# Side-chain swaps in a minibinder for a MORN repeat protein

The target is a MORN repeat protein from Candidatus Cloacimonadota, possibly just one domain of it.

Target sequence: MLFIFIFSLAFGTAFAQNKSEEYLEVKTWKEPKNAVPFKELVLQDSIYLYKDKPFTGIAIERYPNGFLQRAATFVKGKQNGPMLMWYPDGSPQMSANFVNGYLQGRFLGWYNNGSVIYDLMINRGTYAGDNLFDEDASRASSEIEDREGEGPDNDQSQE

Starting binder: DPEEDRSVARKIVQIVRRALRRGRFTPAHRSAFDIARDMVARFAEDDPLRQQVEELERAIERR

The predicted pose of the binder on its target:
Amino acid sequence: MLFIFIFSLAFGTAFAQNKSEEYLEVKTWKEPKNAVPFKELVLQDSIYLYKDKPFTGIAIERYPNGFLQRAATFVKGKQNGPMLMWYPDGSPQMSANFVNGYLQGRFLGWYNNGSVIYDLMINRGTYAGDNLFDEDASRASSEIEDREGEGPDNDQSQE
Amino acid sequence: DPEEDRSVARKIVQIVRRALRRGRFTPAHRSAFDIARDMVARFAEDDPLRQQVEELERAIERR
Repeated sequence: MLFIFIFSLAFGTAFAQNKSEEYLEVKTWKEPKNAVPFKELVLQDSIYLYKDKPFTGIAIERYPNGFLQRAATFVKGKQNGPMLMWYPDGSPQMSANFVNGYLQGRFLGWYNNGSVIYDLMINRGTYAGDNLFDEDASRASSEIEDREGEGPDNDQSQE
Repeated sequence: DPEEDRSVARKIVQIVRRALRRGRFTPAHRSAFDIARDMVARFAEDDPLRQQVEELERAIERR
């Protein structure tokens, strides 16, 4: 009984702070010195290559004004880790997470003014070798965040 | 593996369709859509979800 109350309160509070903390982390993200330009990657058979080898590292793309547009993390040619995007003025646009090429984990998108558009927790079991148990947790988290972030798509009902 | 991609891509399609209906399609919606498009590009050309995503891209371009 007591554990359930404590966990419920903590989840609610952490959820609100996690949105603001993720925004700030994206806004203040520091480009690593060894990042490579996205344009130097070549996609071959679903594997990103850098100088003809499967890429491990961080790739970046910039707007013509020089500000970061996109940063993505790769391991052996597949996205693995954060993928971040910004608006041309440097404000956060999107934060996504990938595991072995699959979108998984927190998936956040913002309007240019910082208001949340979507906030999903994608906790899928990667059938190809990870854990199918996360499917249930992913479903529950996605339903909660869908109701708070966007709500379900219903063509019959209106605003 | 492909069934999990379908589930995620459908979720993103719902987000994008809602934005189009409400007239509030933004670059962040385009970025999410591009993730879904890349997922379904590995499906067969006649796959119904792949076709839905291709039609949605045309709807995005019409606005």

The structures here are computed rather than measured, so read every effect on binding as a prediction.

## Isoleucine 15 to leucine

Problem: My colleague expects this variant to bind more poorly than the starting baseline. Is that true?

Solution: No, predicted binding is comparable, so Ile15 stays. In the binder's first helix, isoleucine packs against target Tyr118 and Leu120. Leucine, equally greasy but differently branched, keeps only Tyr118, which apparently suffices.

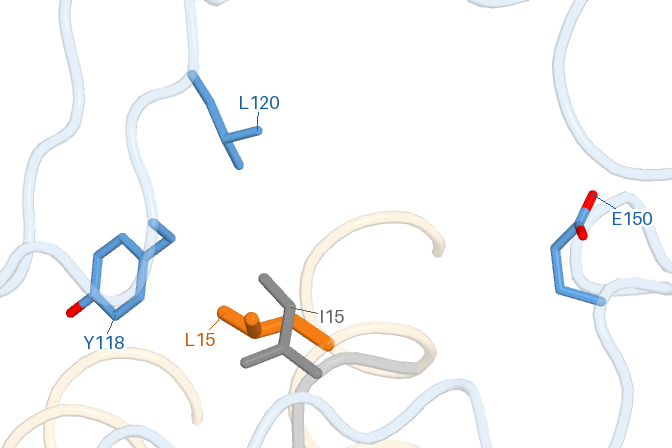
Isoleucine 15 to leucine near Tyr118 and Leu120, with the old side chain gray, the new orange and target residues blue. Each close-up shows one of several predicted models, with close polar atoms joined by dashes; the text follows the consensus of the predictions, so the two can differ.

## Serine 7 to valine, glutamine 14 to arginine

Problem: May I ask whether these swaps are bad news for binding?

Solution: No, the prediction improves, and both enter the baseline. Neither first-helix position had a steady contact, and Val7 still has none. Arg14 reaches target Ser157 and forms a salt bridge with Glu159. That charge pairing may help, but the binder also shifts, and neither swap is tested alone.

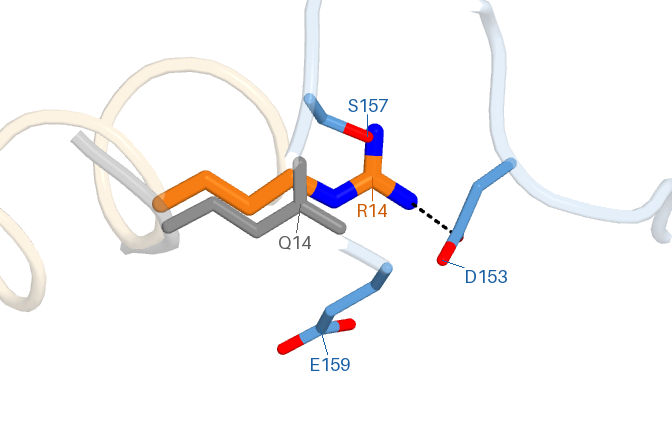
Glutamine 14 to arginine near target Ser157 and Glu159.

## Arginine 21 to leucine, isoleucine 35 to arginine

Problem: Before I order this variant, does it hurt binding?

Solution: Yes, predicted binding suffers badly. Position 21, in the first helix, holds no steady contact either way. In the second helix, Ile35 rests on target Met94 and Phe107, while arginine trades both for Met83. A charge on this oily patch is the likelier culprit.

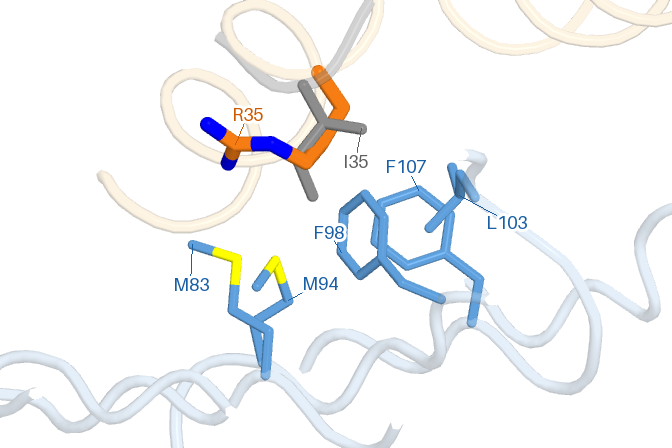
Isoleucine 35 to arginine near target Met83, Met94 and Phe107.

## Valine 7 to leucine, serine 31 to valine

Problem: Is my colleague right that this variant binds more poorly than the baseline?

Solution: Yes, much more poorly in the model. Leu7 finds no steady partner. Second-helix Ser31 touches target Met85 and hydrogen-bonds to Gln93; valine loses that bond and adds Met94. Binder Ile12 and Ile35 slip off Phe107 and Met94 respectively, so added bulk may disturb the fit.

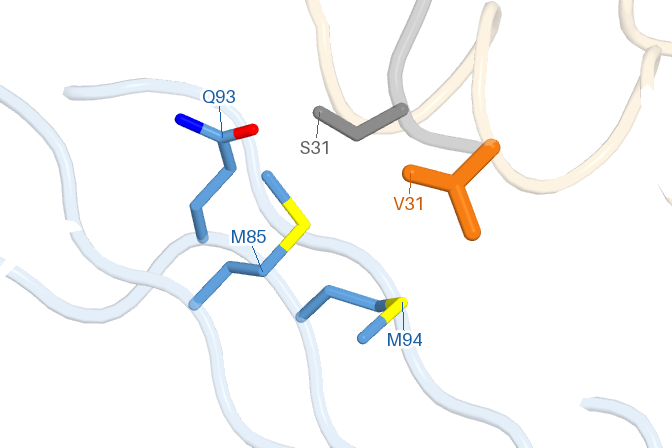
Serine 31 to valine near target Met85, Gln93 and Met94.

## Histidine 29 to leucine

Problem: If you don't mind my asking, is this swap bad news?

Solution: Yes, it brings a large predicted loss. Second-helix His29 packs against target Ile117. Leucine keeps that and adds Tyr118, but the binder moves and its Ile15 leaves Tyr118. Histidine's flat, polar ring may seat the helices better.

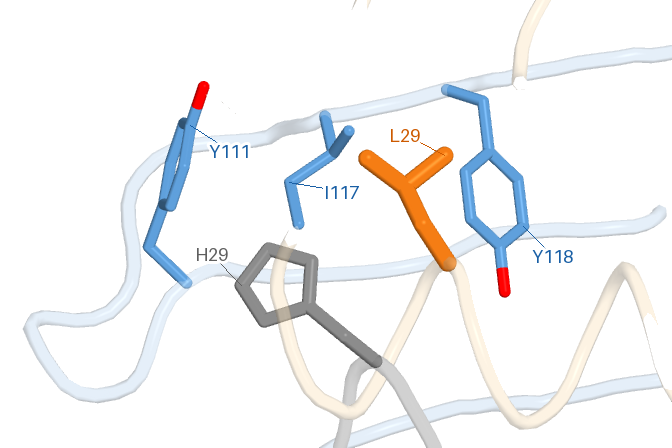
Histidine 29 to leucine near target Ile117 and Tyr118.

## Alanine 28 to leucine

Problem: Before this goes on the order sheet, does it hurt binding?

Solution: Yes, the prediction is far worse, with no reliable placement of the binder. In the baseline, the backbone of second-helix Ala28 hydrogen-bonds to target Tyr118. Such a close approach probably leaves no room for leucine.

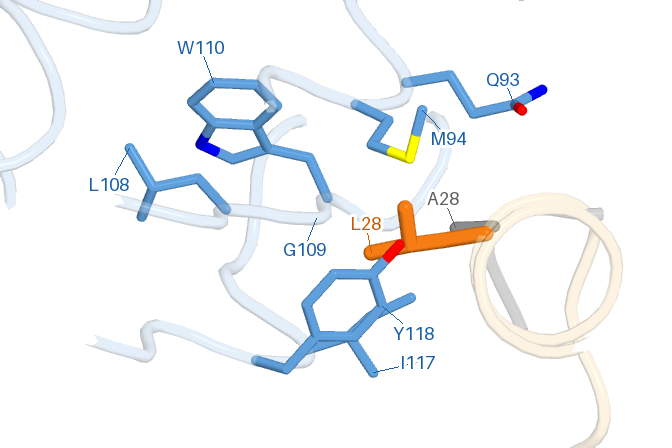
Alanine 28 to leucine, overlaid on the earlier pose near target Trp110, Ile117 and Tyr118.

## Arginine 10 to lysine, isoleucine 12 to tyrosine

Problem: My colleague thinks this variant binds more poorly than the baseline. What is your opinion?

Solution: The prediction strongly agrees, though the variant's position on the target is uncertain. In the baseline's first helix, Arg10 has no steady partner and Ile12 packs against target Phe107. Lysine preserves the charge, so crowding by tyrosine's larger ring seems the likelier cause.

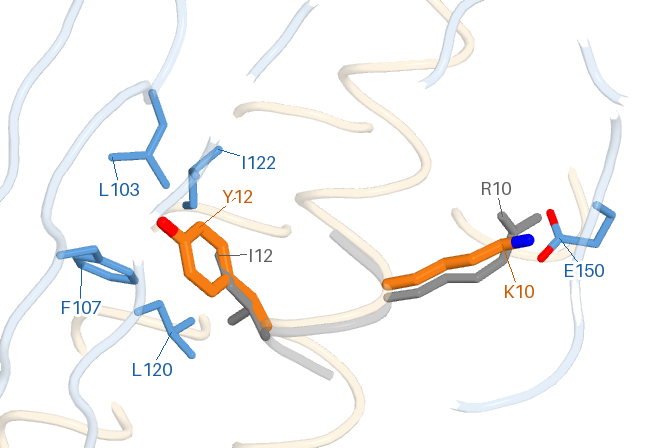
Isoleucine 12 to tyrosine and arginine 10 to lysine, overlaid on the earlier pose near target Phe107, Leu120 and Ile122.

## Histidine 29 to alanine, arginine 42 to alanine

Problem: Might these swaps be bad news for binding?

Solution: Yes, predicted binding weakens. Ala29 gives up target Ile117 and only grazes Tyr118, while Ala42, farther along the second helix, loses arginine's faint touch on Tyr102. Either could matter, but both replacements of His29 fit a preference for its ring.

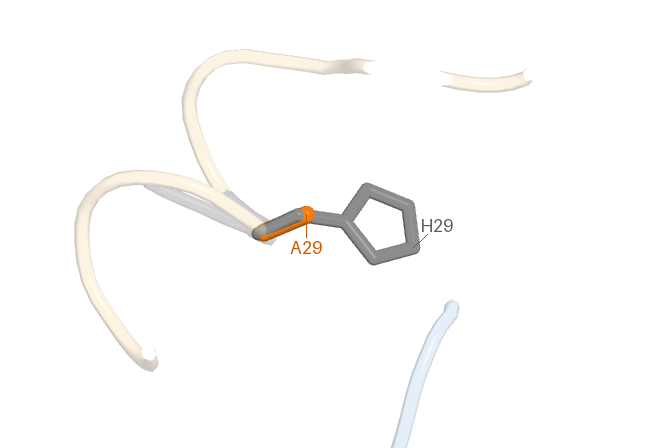
Histidine 29 to alanine, with the old binder overlaid on the new pose and no target residue close enough to draw.

## Lysine 11 to asparagine, arginine 24 to tyrosine

Problem: Before I order this pair, will it hurt binding?

Solution: Yes, severely, according to the model. First-helix position 11 has no steady contact before or after, and loop position 24 loses only a brush with target Tyr111. The binder shifts and sheds positive charge, but the contacts do not explain the drop.

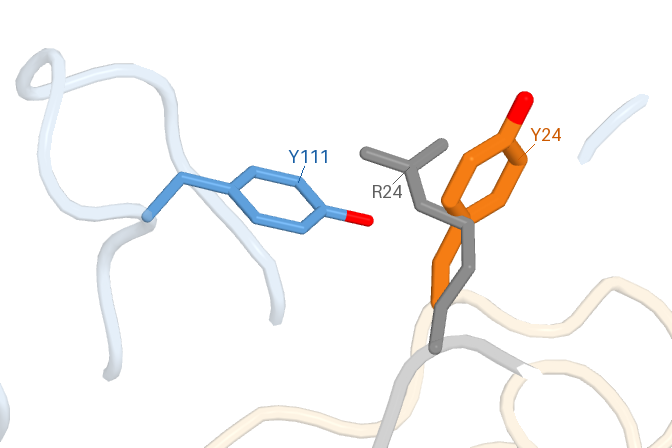
Arginine 24 to tyrosine near target Tyr111.

## Valine 8 to alanine

Problem: Does this variant bind more poorly than the baseline, as my colleague suspects?

Solution: No, computed binding is similar, and the baseline stands. Both side chains reach target Ile122 from the first helix. The binder shifts, perhaps letting alanine's lone methyl group preserve the contact.

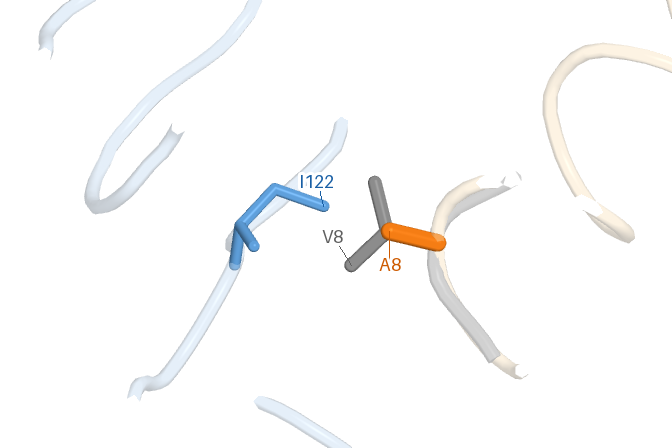
Valine 8 to alanine near target Ile122, with the old binder overlaid on the new pose.

## Arginine 10 to lysine, arginine 14 to asparagine

Problem: May I ask if this pair is bad news?

Solution: No, the predicted effect is neither good nor bad, so both arginines stay. Position 10 still lacks a steady partner, and neutral Asn14 loses target Ser157 and Glu159. The Arg14 salt bridge therefore looks dispensable, and Lys10 looks tolerable, strengthening the earlier case against Tyr12.

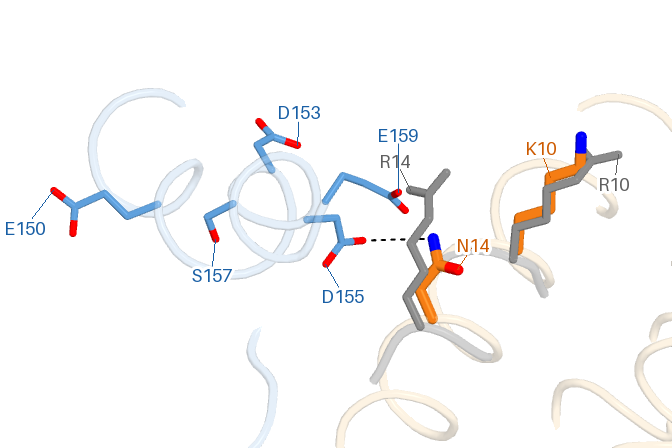
Arginine 14 to asparagine and arginine 10 to lysine near target Ser157 and Glu159.

## Valine 8 to isoleucine

Problem: Before I add this swap to the order, does it hurt binding?

Solution: No, it is predicted to help, and it joins the baseline. Isoleucine keeps target Ile122 and also reaches Phe133, while binder Ser31 gains Met94. Alanine and valine both stop short of Phe133, suggesting that the benefit comes from extra hydrophobic reach.

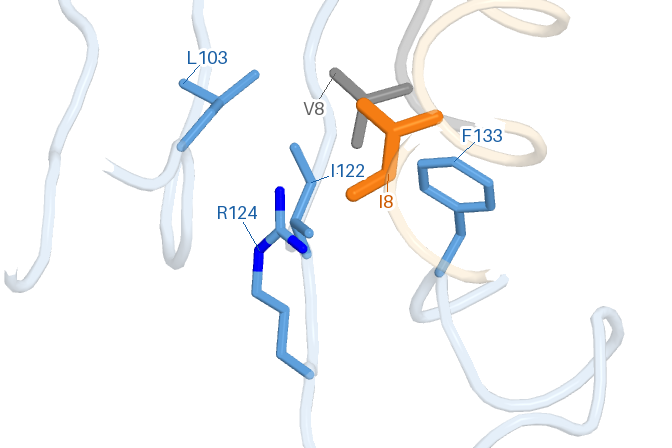
Valine 8 to isoleucine near target Ile122 and Phe133.

## Aspartate 1 to serine, serine 31 to alanine

Problem: My colleague expects poorer binding than the baseline here. Do you agree?

Solution: No, modelled binding is comparable, and neither swap is kept. The binder's first residue only skims target Arg124 either way. Ala31 retains Met85 but loses Met94 and the Gln93 hydrogen bond. Given the valine variant, smallness may matter more here than that bond.

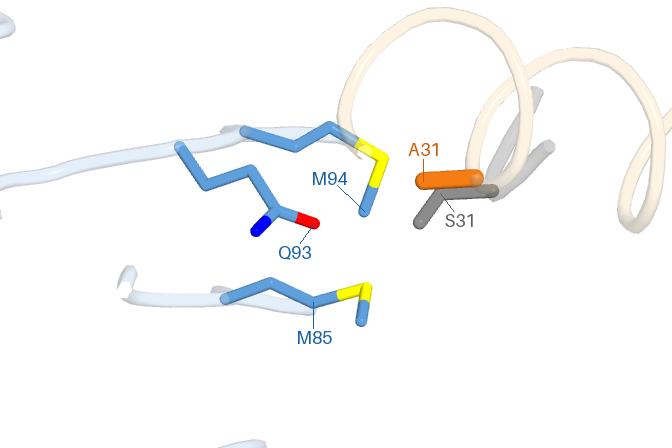
Serine 31 to alanine near target Met85, Gln93 and Met94.

## Arginine 17 to aspartate, isoleucine 35 to phenylalanine

Problem: Would you say these swaps are bad news?

Solution: Yes, the prediction worsens. First-helix Arg17 forms a salt bridge with target Glu159, which the like-charged aspartate cannot. Phe35 keeps Met94 and Phe107 and adds Met83, Ala96, Phe98 and Leu103, but binder Ser31 leaves Met85. Charge reversal or the ring's bulk could outweigh the broader packing.

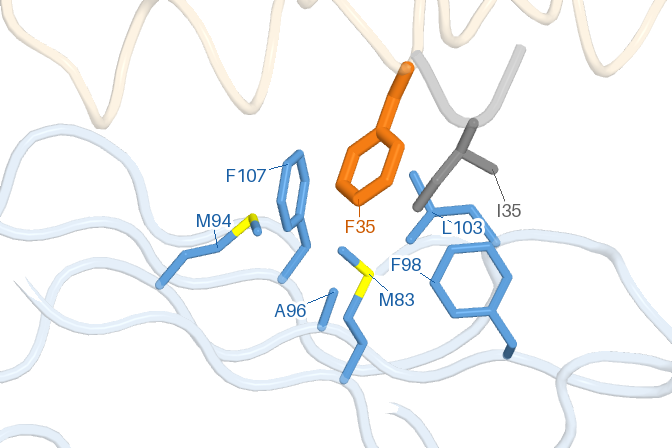
Isoleucine 35 to phenylalanine near target Met94, Phe98, Leu103 and Phe107.

## Threonine 26 to alanine

Problem: Before ordering, should I expect this swap to hurt binding?

Solution: No, it is essentially neutral in the model, so Thr26 stays. From the loop between the helices, either residue packs against target Tyr111, suggesting that threonine's hydroxyl is unnecessary. Binder His29 gains Tyr111 while Ser31 loses Met94.

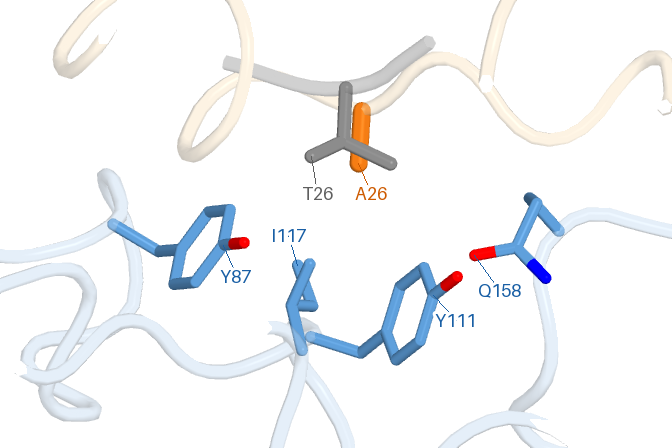
Threonine 26 to alanine near target Tyr111.

## Arginine 21 to tyrosine, alanine 32 to valine

Problem: Is it true, as my colleague believes, that this variant binds more poorly than the baseline?

Solution: Yes, by a wide predicted margin. Position 21 trades glancing contacts with target Asp155 and Glu159 for one with Gly151. Second-helix Val32 meets Phe107 and Tyr118 as alanine does, but its branches may wedge the helix outward. Losing a positive charge near acidic residues could also contribute.

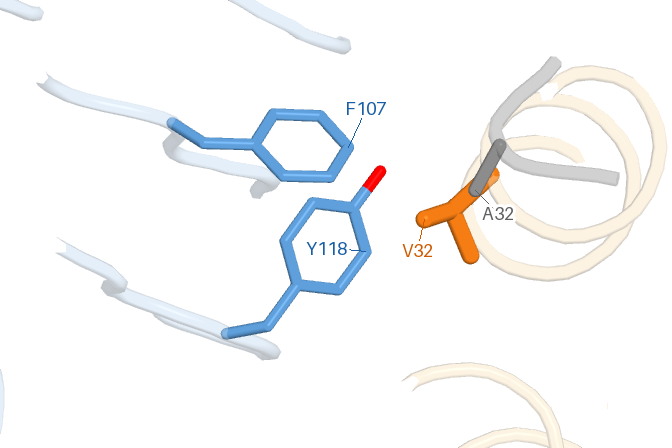
Alanine 32 to valine near target Phe107 and Tyr118.

## Aspartate 5 to glycine, arginine 17 to lysine

Problem: If I may ask, is this pair bad news for binding?

Solution: Yes, predicted binding falls sharply. Gly5 loses aspartate's salt bridge to target Arg124, and Lys17, though still positive, loses Glu159. Binder Glu4 also drops its hydrogen bond to the Gly125 backbone. Glycine may loosen the first helix, but the swaps' effects cannot be separated.

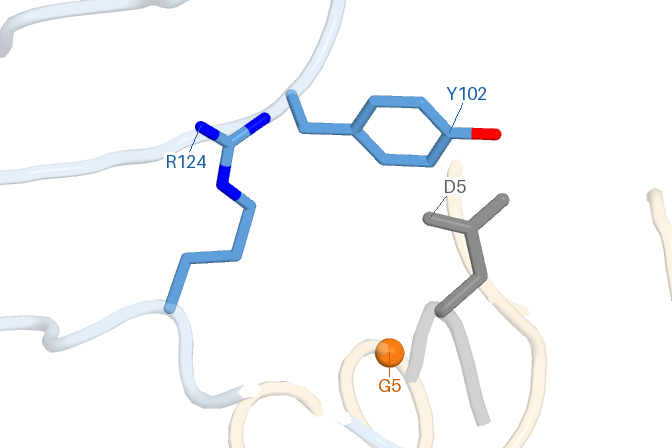
Aspartate 5 to glycine near target Tyr102 and Arg124.

## The resulting design

The best design carries serine 7 to valine, glutamine 14 to arginine and valine 8 to isoleucine. It is predicted to bind far better than the start, with a confidently modelled interface.

Final binder: DPEEDRVIARKIVRIVRRALRRGRFTPAHRSAFDIARDMVARFAEDDPLRQQVEELERAIERR

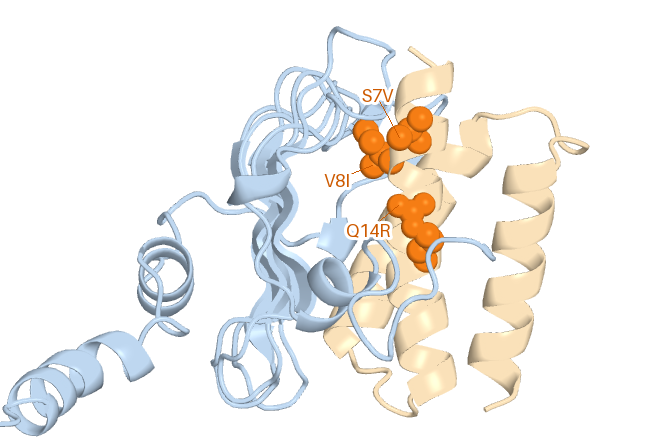
The final complex, with the target pale blue, the binder pale orange and side chains changed from the start as orange spheres.

## What this target wants

The predictions favor medium-sized hydrophobic side chains on the binder: Ile8 against target Ile122 and Phe133, Ile12 against Phe107, isoleucine or leucine at 15 against Tyr118, and Ile35 against Met94 and Phe107. In the final model, binder Val7 also reaches target Tyr127 and Leu132, and Lys11 lies against Leu120 and Phe133.

Along the second helix, they favor small residues at 28, 31 and 32, with His29 beside target Ile117. They also favor keeping complementary charges: binder Glu4 and Asp5 for target Arg124, and binder Arg17 for target Glu159.

The clearest swaps to avoid are leucine at binder positions 28 and 29, each predicted to be very costly alone. Paired swaps warn less certainly against bulk at 12, 31 and 32, charge or a ring at 35, and removing the charges at 5, 11, 17, 21 or 24.